The target is a putative acyl CoA binding protein from Apicomplexa.

Target sequence: MLDQDFQNATKYVAETKSMKVTNDQKLSFYKYYKQATVGDCNTERPGFYKLEEKAKWDSWNSVKGMSSDAAKEAYVNLLTSIQPSWRG

Starting minibinder: SNLPPGGSFTMQELFAIARKHFAKMNAAEIRREVADVRRHRADPRVIAFIARVLRERAREEGQ

Backbone model:
Amino acid sequence: MLDQDFQNATKYVAETKSMKVTNDQKLSFYKYYKQATVGDCNTERPGFYKLEEKAKWDSWNSVKGMSSDAAKEAYVNLLTSIQPSWRG
Amino acid sequence: SNLPPGGSFTMQELFAIARKHFAKMNAAEIRREVADVRRHRADPRVIAFIARVLRERAREEGQ
Repeated sequence: MLDQDFQNATKYVAETKSMKVTNDQKLSFYKYYKQATVGDCNTERPGFYKLEEKAKWDSWNSVKGMSSDAAKEAYVNLLTSIQPSWRG
Repeated sequence: SNLPPGGSFTMQELFAIARKHFAKMNAAEIRREVADVRRHRADPRVIAFIARVLRERAREEGQ
């Protein structure tokens, strides 16, 4: 159920371009997705010459140590808090 | 872009995020980042933004 919820949630977020999210919420979706699918941040920190990549990397690095299941749950919970009816 | 869910950011949004990072950096970290930005010939808008942030910090420290 959690894995399916997570896959459905990531699809919903990717397809729902009109959903209003803050910068912090965008970064939170990204960090939980990377932590859930890749695990701990394991790449070199980008410099400011790559602003978007740096912002995403810093967010992902901030959740080092979170388990994959915890990250999936956090992702789904964030979506539910923004769009309670996302499941349909 | 072909990125994970969470969407992309406008340049203005990226500048707002970057300001928060600059506020937490010490002088050595800032010098290293400025040198790196110049070495990579970053987008002129990024260079202008960093120069503006540095001028603002200098004014605040001088007060």

All structures and binding changes here are computed predictions, not experimental observations.

## Variant 1

Is the binder variant L3->M + E13->I + L14->M predicted to bind the target more tightly than the starting design?

Result: No, far less tightly, by prediction. In the starting design, E13 forms a salt bridge with target K26 and touches N23, while L14 rests against target L51 and E52; L3 has no steady partner. Isoleucine cannot keep that bridge, but the variant has no reliable pose to show which substitution matters.

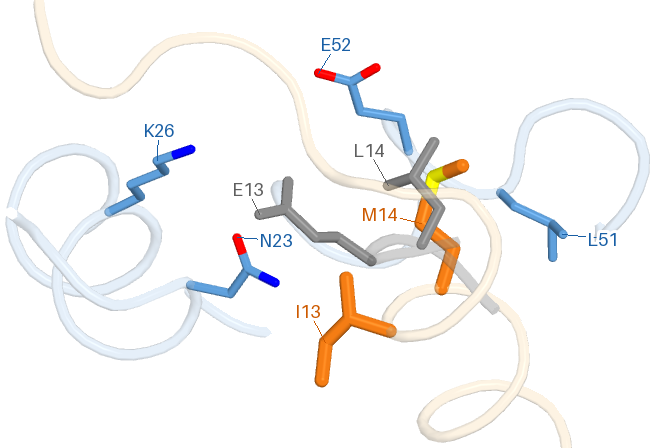
L14->M and E13->I near target N23, K26, L51 and E52, with old side chains gray, new ones orange and target residues blue. Throughout, dashed lines are the polar contacts of just the one model drawn; the description keeps to bonds found in a majority of the models.

## Variant 2

Would E33->T + D36->W be expected to bind more weakly than the working design, still the starting sequence, or more strongly?

Result: Much more weakly, the model predicts. These acidic residues of the binder's second helix lie against target F48 and Y49, respectively. Tryptophan's bulk may be hard to fit there, though no dependable placement emerges.

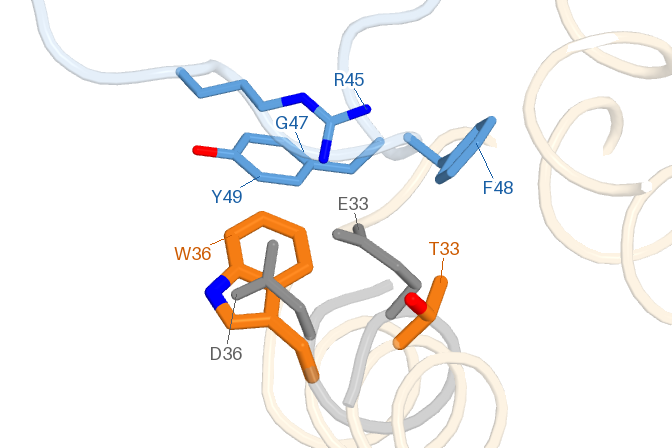
E33->T and D36->W, overlaid on the earlier pose, near target F48 and Y49.

## Variant 3

Does P5->N + E33->F, as modelled, hold onto the target as well as before?

Result: Yes, about as well, in the prediction. Binder loop position 5 trades target T10, V13 and Y33 for Y30, while F33 keeps the contact with target F48. Binder H40 gains a hydrogen bond to target Y49, but I17 and A18 each lose a contact. Gains and losses may cancel, and the working design stays.

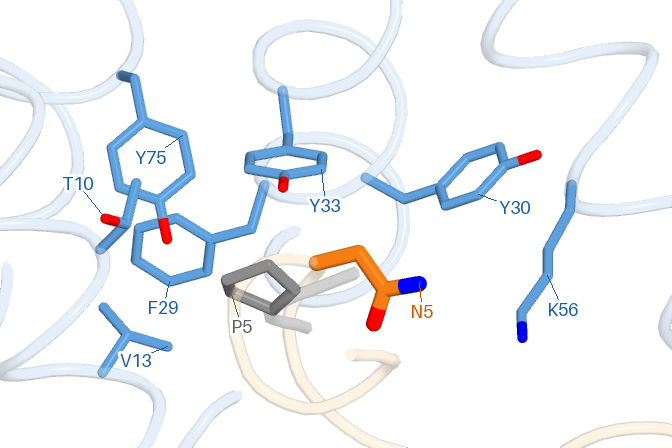
P5->N near target T10, V13, Y30 and Y33.

## Variant 4

Is P5->L + V37->L predicted to bind more tightly than the working design?

Result: Yes, tighter binding is predicted. L5 moves to target K26 and Y30, while binder L3 and P4 pick up target Y33 and T10, formerly partners of P5. L3 also takes over Y30 from P4. In the second helix, L37 touches target F48 and Y49, as valine did. The repacked loop plausibly helps, though neither substitution is tested alone. Both carry forward.

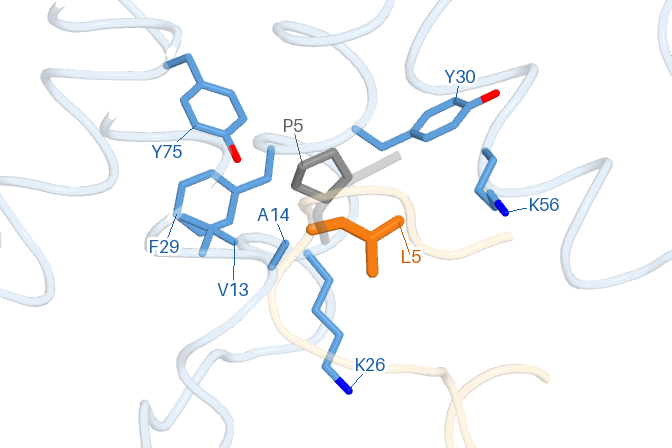
P5->L near target V13, K26 and Y30.

## Variant 5

Would E13->S + F15->K + L37->I be expected to bind more weakly or more strongly?

Result: Far more weakly, by computation, with no trustworthy pose. Serine removes the charge that pairs with target K26, lysine puts a charge where F15 meets hydrophobic target L51, and isoleucine changes the shape facing target F48 and Y49. Any of these could contribute.

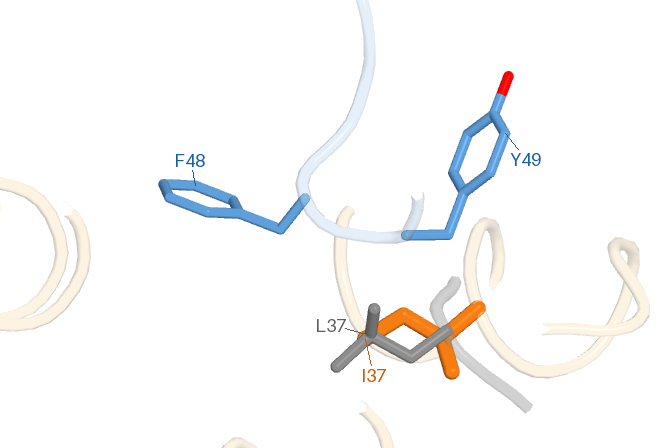
L37->I beside target F48 and Y49.

## Variant 6

Does L5->V + E13->A keep as good a predicted hold on the target?

Result: Yes, the computed hold is about equal. V5 retains target Y30 and exchanges K26 for F29. A13 loses the salt bridge to target K26 and only grazes N23, so that bridge appears dispensable, at least alongside V5. Neither substitution is kept.

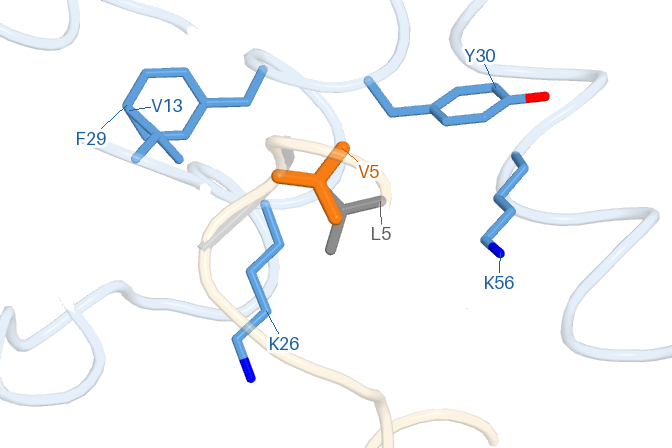
L5->V near target K26, F29 and Y30.

## Variant 7

Is S8->N + E33->F + V46->T computed to bind more tightly than the working design?

Result: No, it is predicted to bind far less tightly. All three positions keep their target partners: K26 through a backbone hydrogen bond, F48 and L51, respectively. Binder L37 loses target F48, which hardly explains so large a drop. F33 was tolerated in variant 3, so suspicion falls on N8 or on polar threonine, in the third helix, facing a leucine.

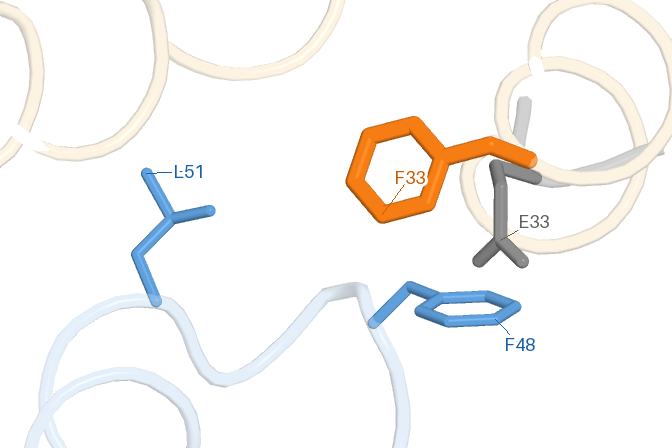
E33->F near target F48 and L51.

## Variant 8

Would the predicted binding of F22->W + V46->M be weaker or stronger?

Result: Much weaker, as modelled. In the working design, F22 in the first helix contacts target F48, and V46 contacts target L51. Both replacements stay hydrophobic but are larger, so crowding is possible; the pose is too uncertain to confirm it.

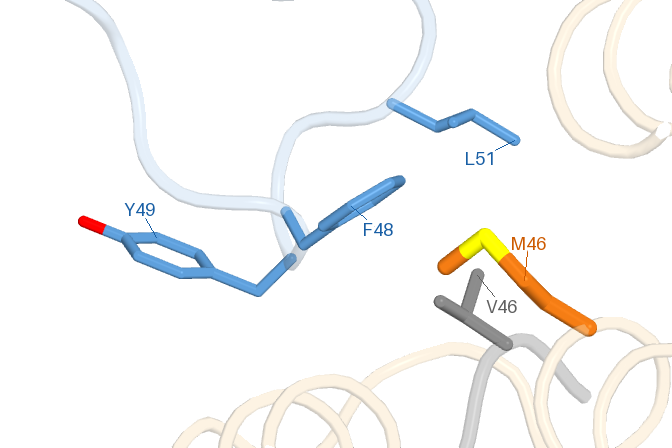
V46->M near target F48, Y49 and L51.

## Variant 9

Does E13->S + H21->F + E33->P, as modelled, hold on as well as the working design?

Result: No, it is expected to hold on less well. S13 replaces the bridge to target K26 with a hydrogen bond to N23. F21 keeps target F48 and adds K54, and P33 still touches F48. Target L51 gains binder A18 but loses V46. Proline, lacking a backbone amide hydrogen, may disturb the second helix.

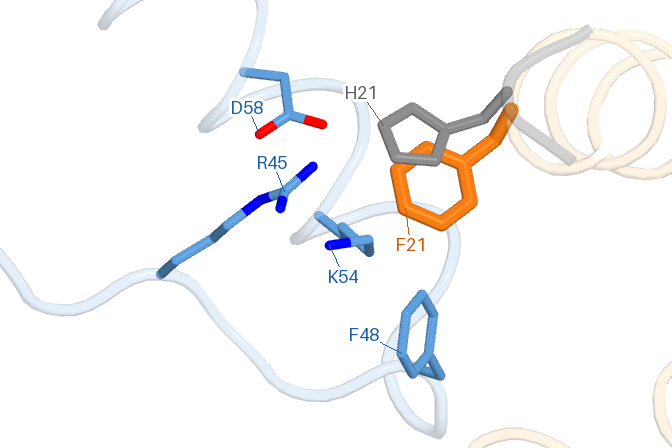
H21->F near target F48, K54 and D58.

## Variant 10

Is F9->Y + L37->Y predicted to bind the target more tightly?

Result: No, far less tightly in the model, which finds no convincing pose. Binder loop residue F9 nestles among target N23, K26, L27 and E52, where an added hydroxyl may not fit. Tyrosine at 37 also brings considerable bulk toward target F48 and Y49.

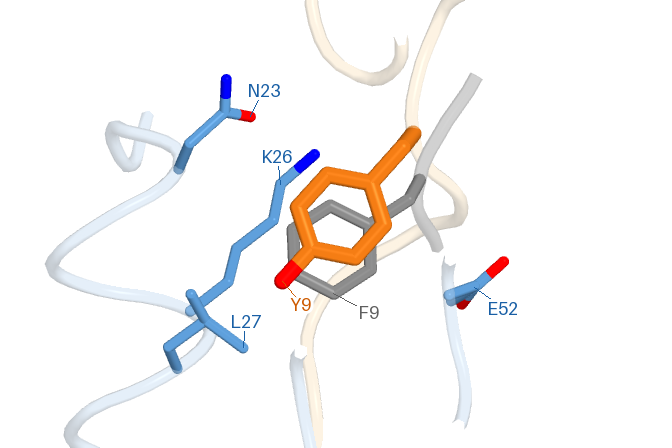
F9->Y among target N23, K26, L27 and E52.

## Variant 11

Would G6->S + F15->I be expected to weaken binding or strengthen it?

Result: It is predicted to weaken it greatly, leaving the placement uncertain. G6 only brushes target V13, V21 and K26, but glycine may allow a loop shape that serine resists. Alternatively, branched isoleucine may be a poor replacement for the F15 ring against target L51.

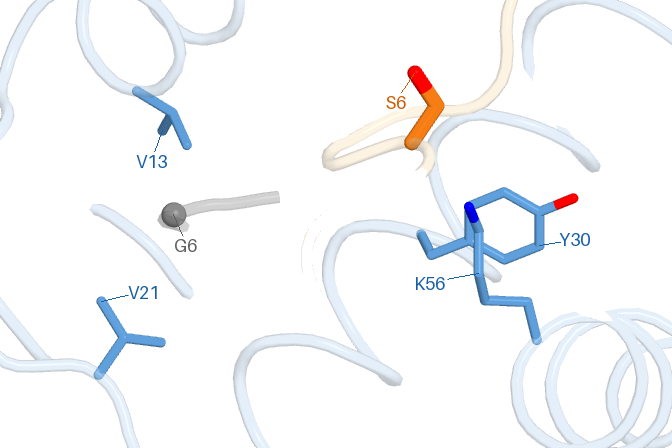
G6->S, overlaid on the earlier pose, near target V13 and V21.

## Variant 12

Is L14->E + H40->G still expected to grip the target as well?

Result: No, the predicted grip is far weaker, and no reliable pose remains. L14 lies against target L51 and E52, so glutamate would bring a negative charge to a hydrophobic residue and another acid. Glycine removes the side chain resting on target Y49 and may loosen the second helix.

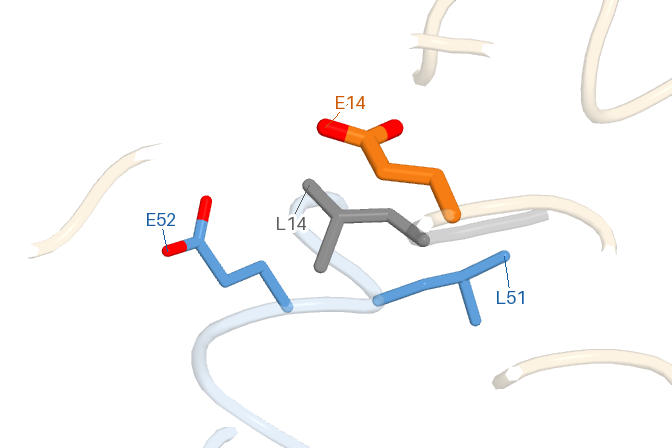
L14->E beside target L51 and E52.

## Variant 13

Is E13->N + L14->Y predicted to bind more tightly than the working design?

Result: No, much less tightly by computation, without a settled pose. Asparagine cannot form a salt bridge with target K26, but variant 6 managed without one. That points tentatively to position 14, where tyrosine may fit target L51 and E52 less well than leucine.

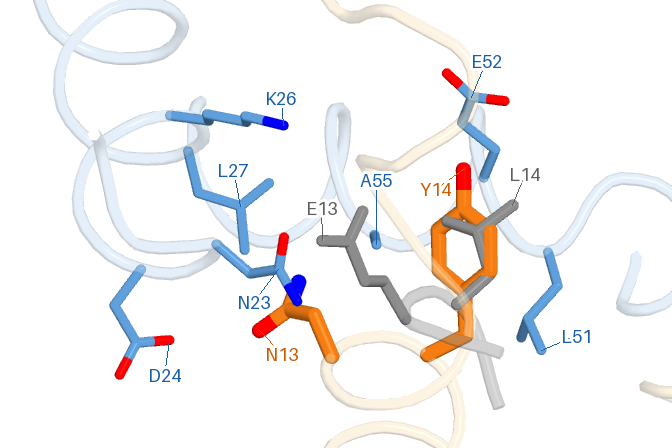
L14->Y and E13->N near target N23, K26, L51 and E52.

## Variant 14

Would L3->A + H21->D + L37->V be expected to bind more weakly or more strongly?

Result: More strongly, the model predicts. A3 keeps target Y30 and Y33 despite its smaller size, and the restored V37 keeps target F48 and Y49. D21 still touches target F48 and adds a salt bridge to K54, although it sits near the like-charged D58. Binder M25 also regains F48. The bridge may outweigh the repulsion, but its effect is not isolated. All three substitutions enter the working design.

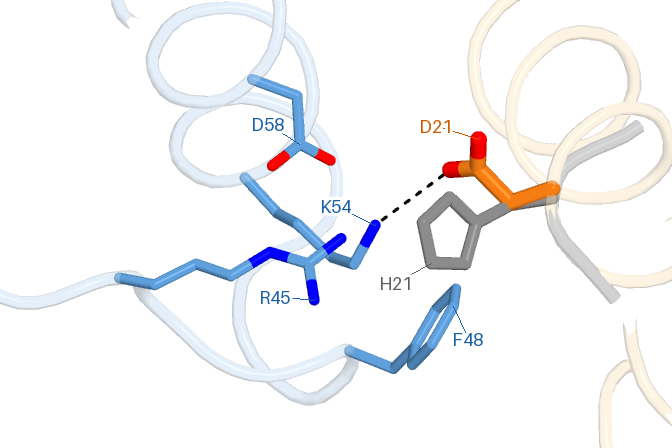
H21->D near target F48, K54 and D58.

## Variant 15

Does F9->L + F22->Y, as modelled, hold on as well as before?

Result: No, it is predicted to hold on far less well. L9 retains target N23, K26, L27 and E52, and Y22 retains F48. Binder E13 loses its bridge to target K26 and I50 loses F48, while new polar contacts appear, including binder D21 with target R45. These exchanges do not clearly explain the drop. Leucine may underfill its site, or the tyrosine hydroxyl may be poorly accommodated.

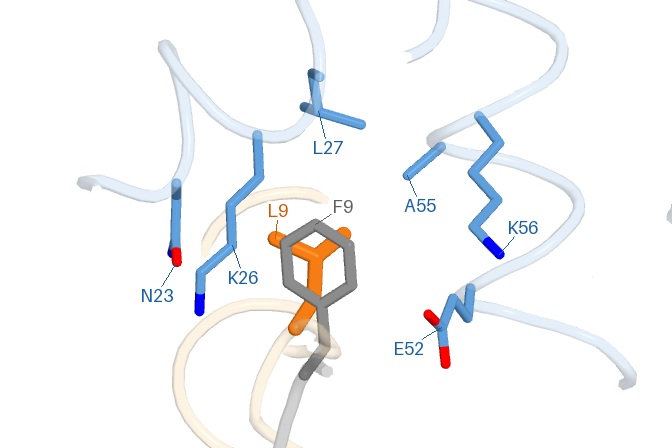
F9->L among target N23, K26, L27 and E52.

## Variant 16

Is M11->L + E33->I predicted to bind more tightly than the working design?

Result: Yes, more tightly, as modelled. Position 11, in the first helix, has no steady target contact before or after. I33 meets target F48 as glutamate did, and binder I50 loses that contact. A nonpolar side chain plausibly suits the ring better, but L11 could also help through the binder's fold. Both are kept.

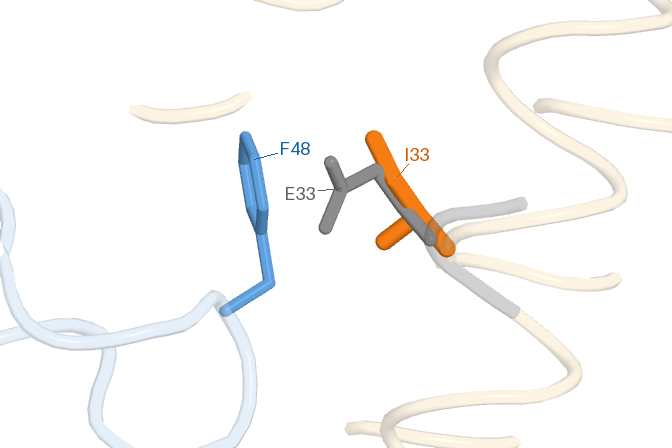
E33->I beside target F48.

## What the target favors

Variant 16 is the best design overall and is predicted to bind far better than the start. It carries L3->A + P5->L + M11->L + H21->D + E33->I.

Final sequence: SNAPLGGSFTLQELFAIARKDFAKMNAAEIRRIVADVRRHRADPRVIAFIARVLRERAREEGQ

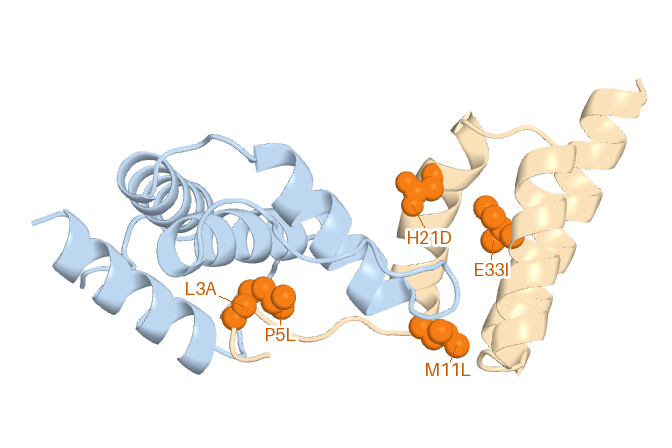
The final complex, with the target pale blue, the binder pale orange and side chains that differ from the start as orange spheres.

The predictions favor nonpolar coverage of two target regions. In one, binder A3, P4 and L5 cover target Y30, Y33 and their neighbors, with F9 nearby against K26 and L27. In the other, binder F22, M25, I33 and V37 gather around target F48, V37 and H40 meet Y49, and L14, F15 and V46 cover L51.

Polar contacts complete the modelled interface. The backbones of binder P4 and S8 form hydrogen bonds with target Y75 and K26, while binder E13, K20 and D21 pair with target K26, D24 and K54. An acid at 21 appears suitable, whereas the one at 13 seems optional.

The predictions also favor keeping phenylalanine at binder positions 9, 15 and 22, leucine at 14 and valine at 46, since every variant altering one of them fares far worse. They argue against charges facing target L51, extra bulk at 22, tyrosine at 37 and proline at 33. Because substitutions always come in groups, each of these preferences remains an inference.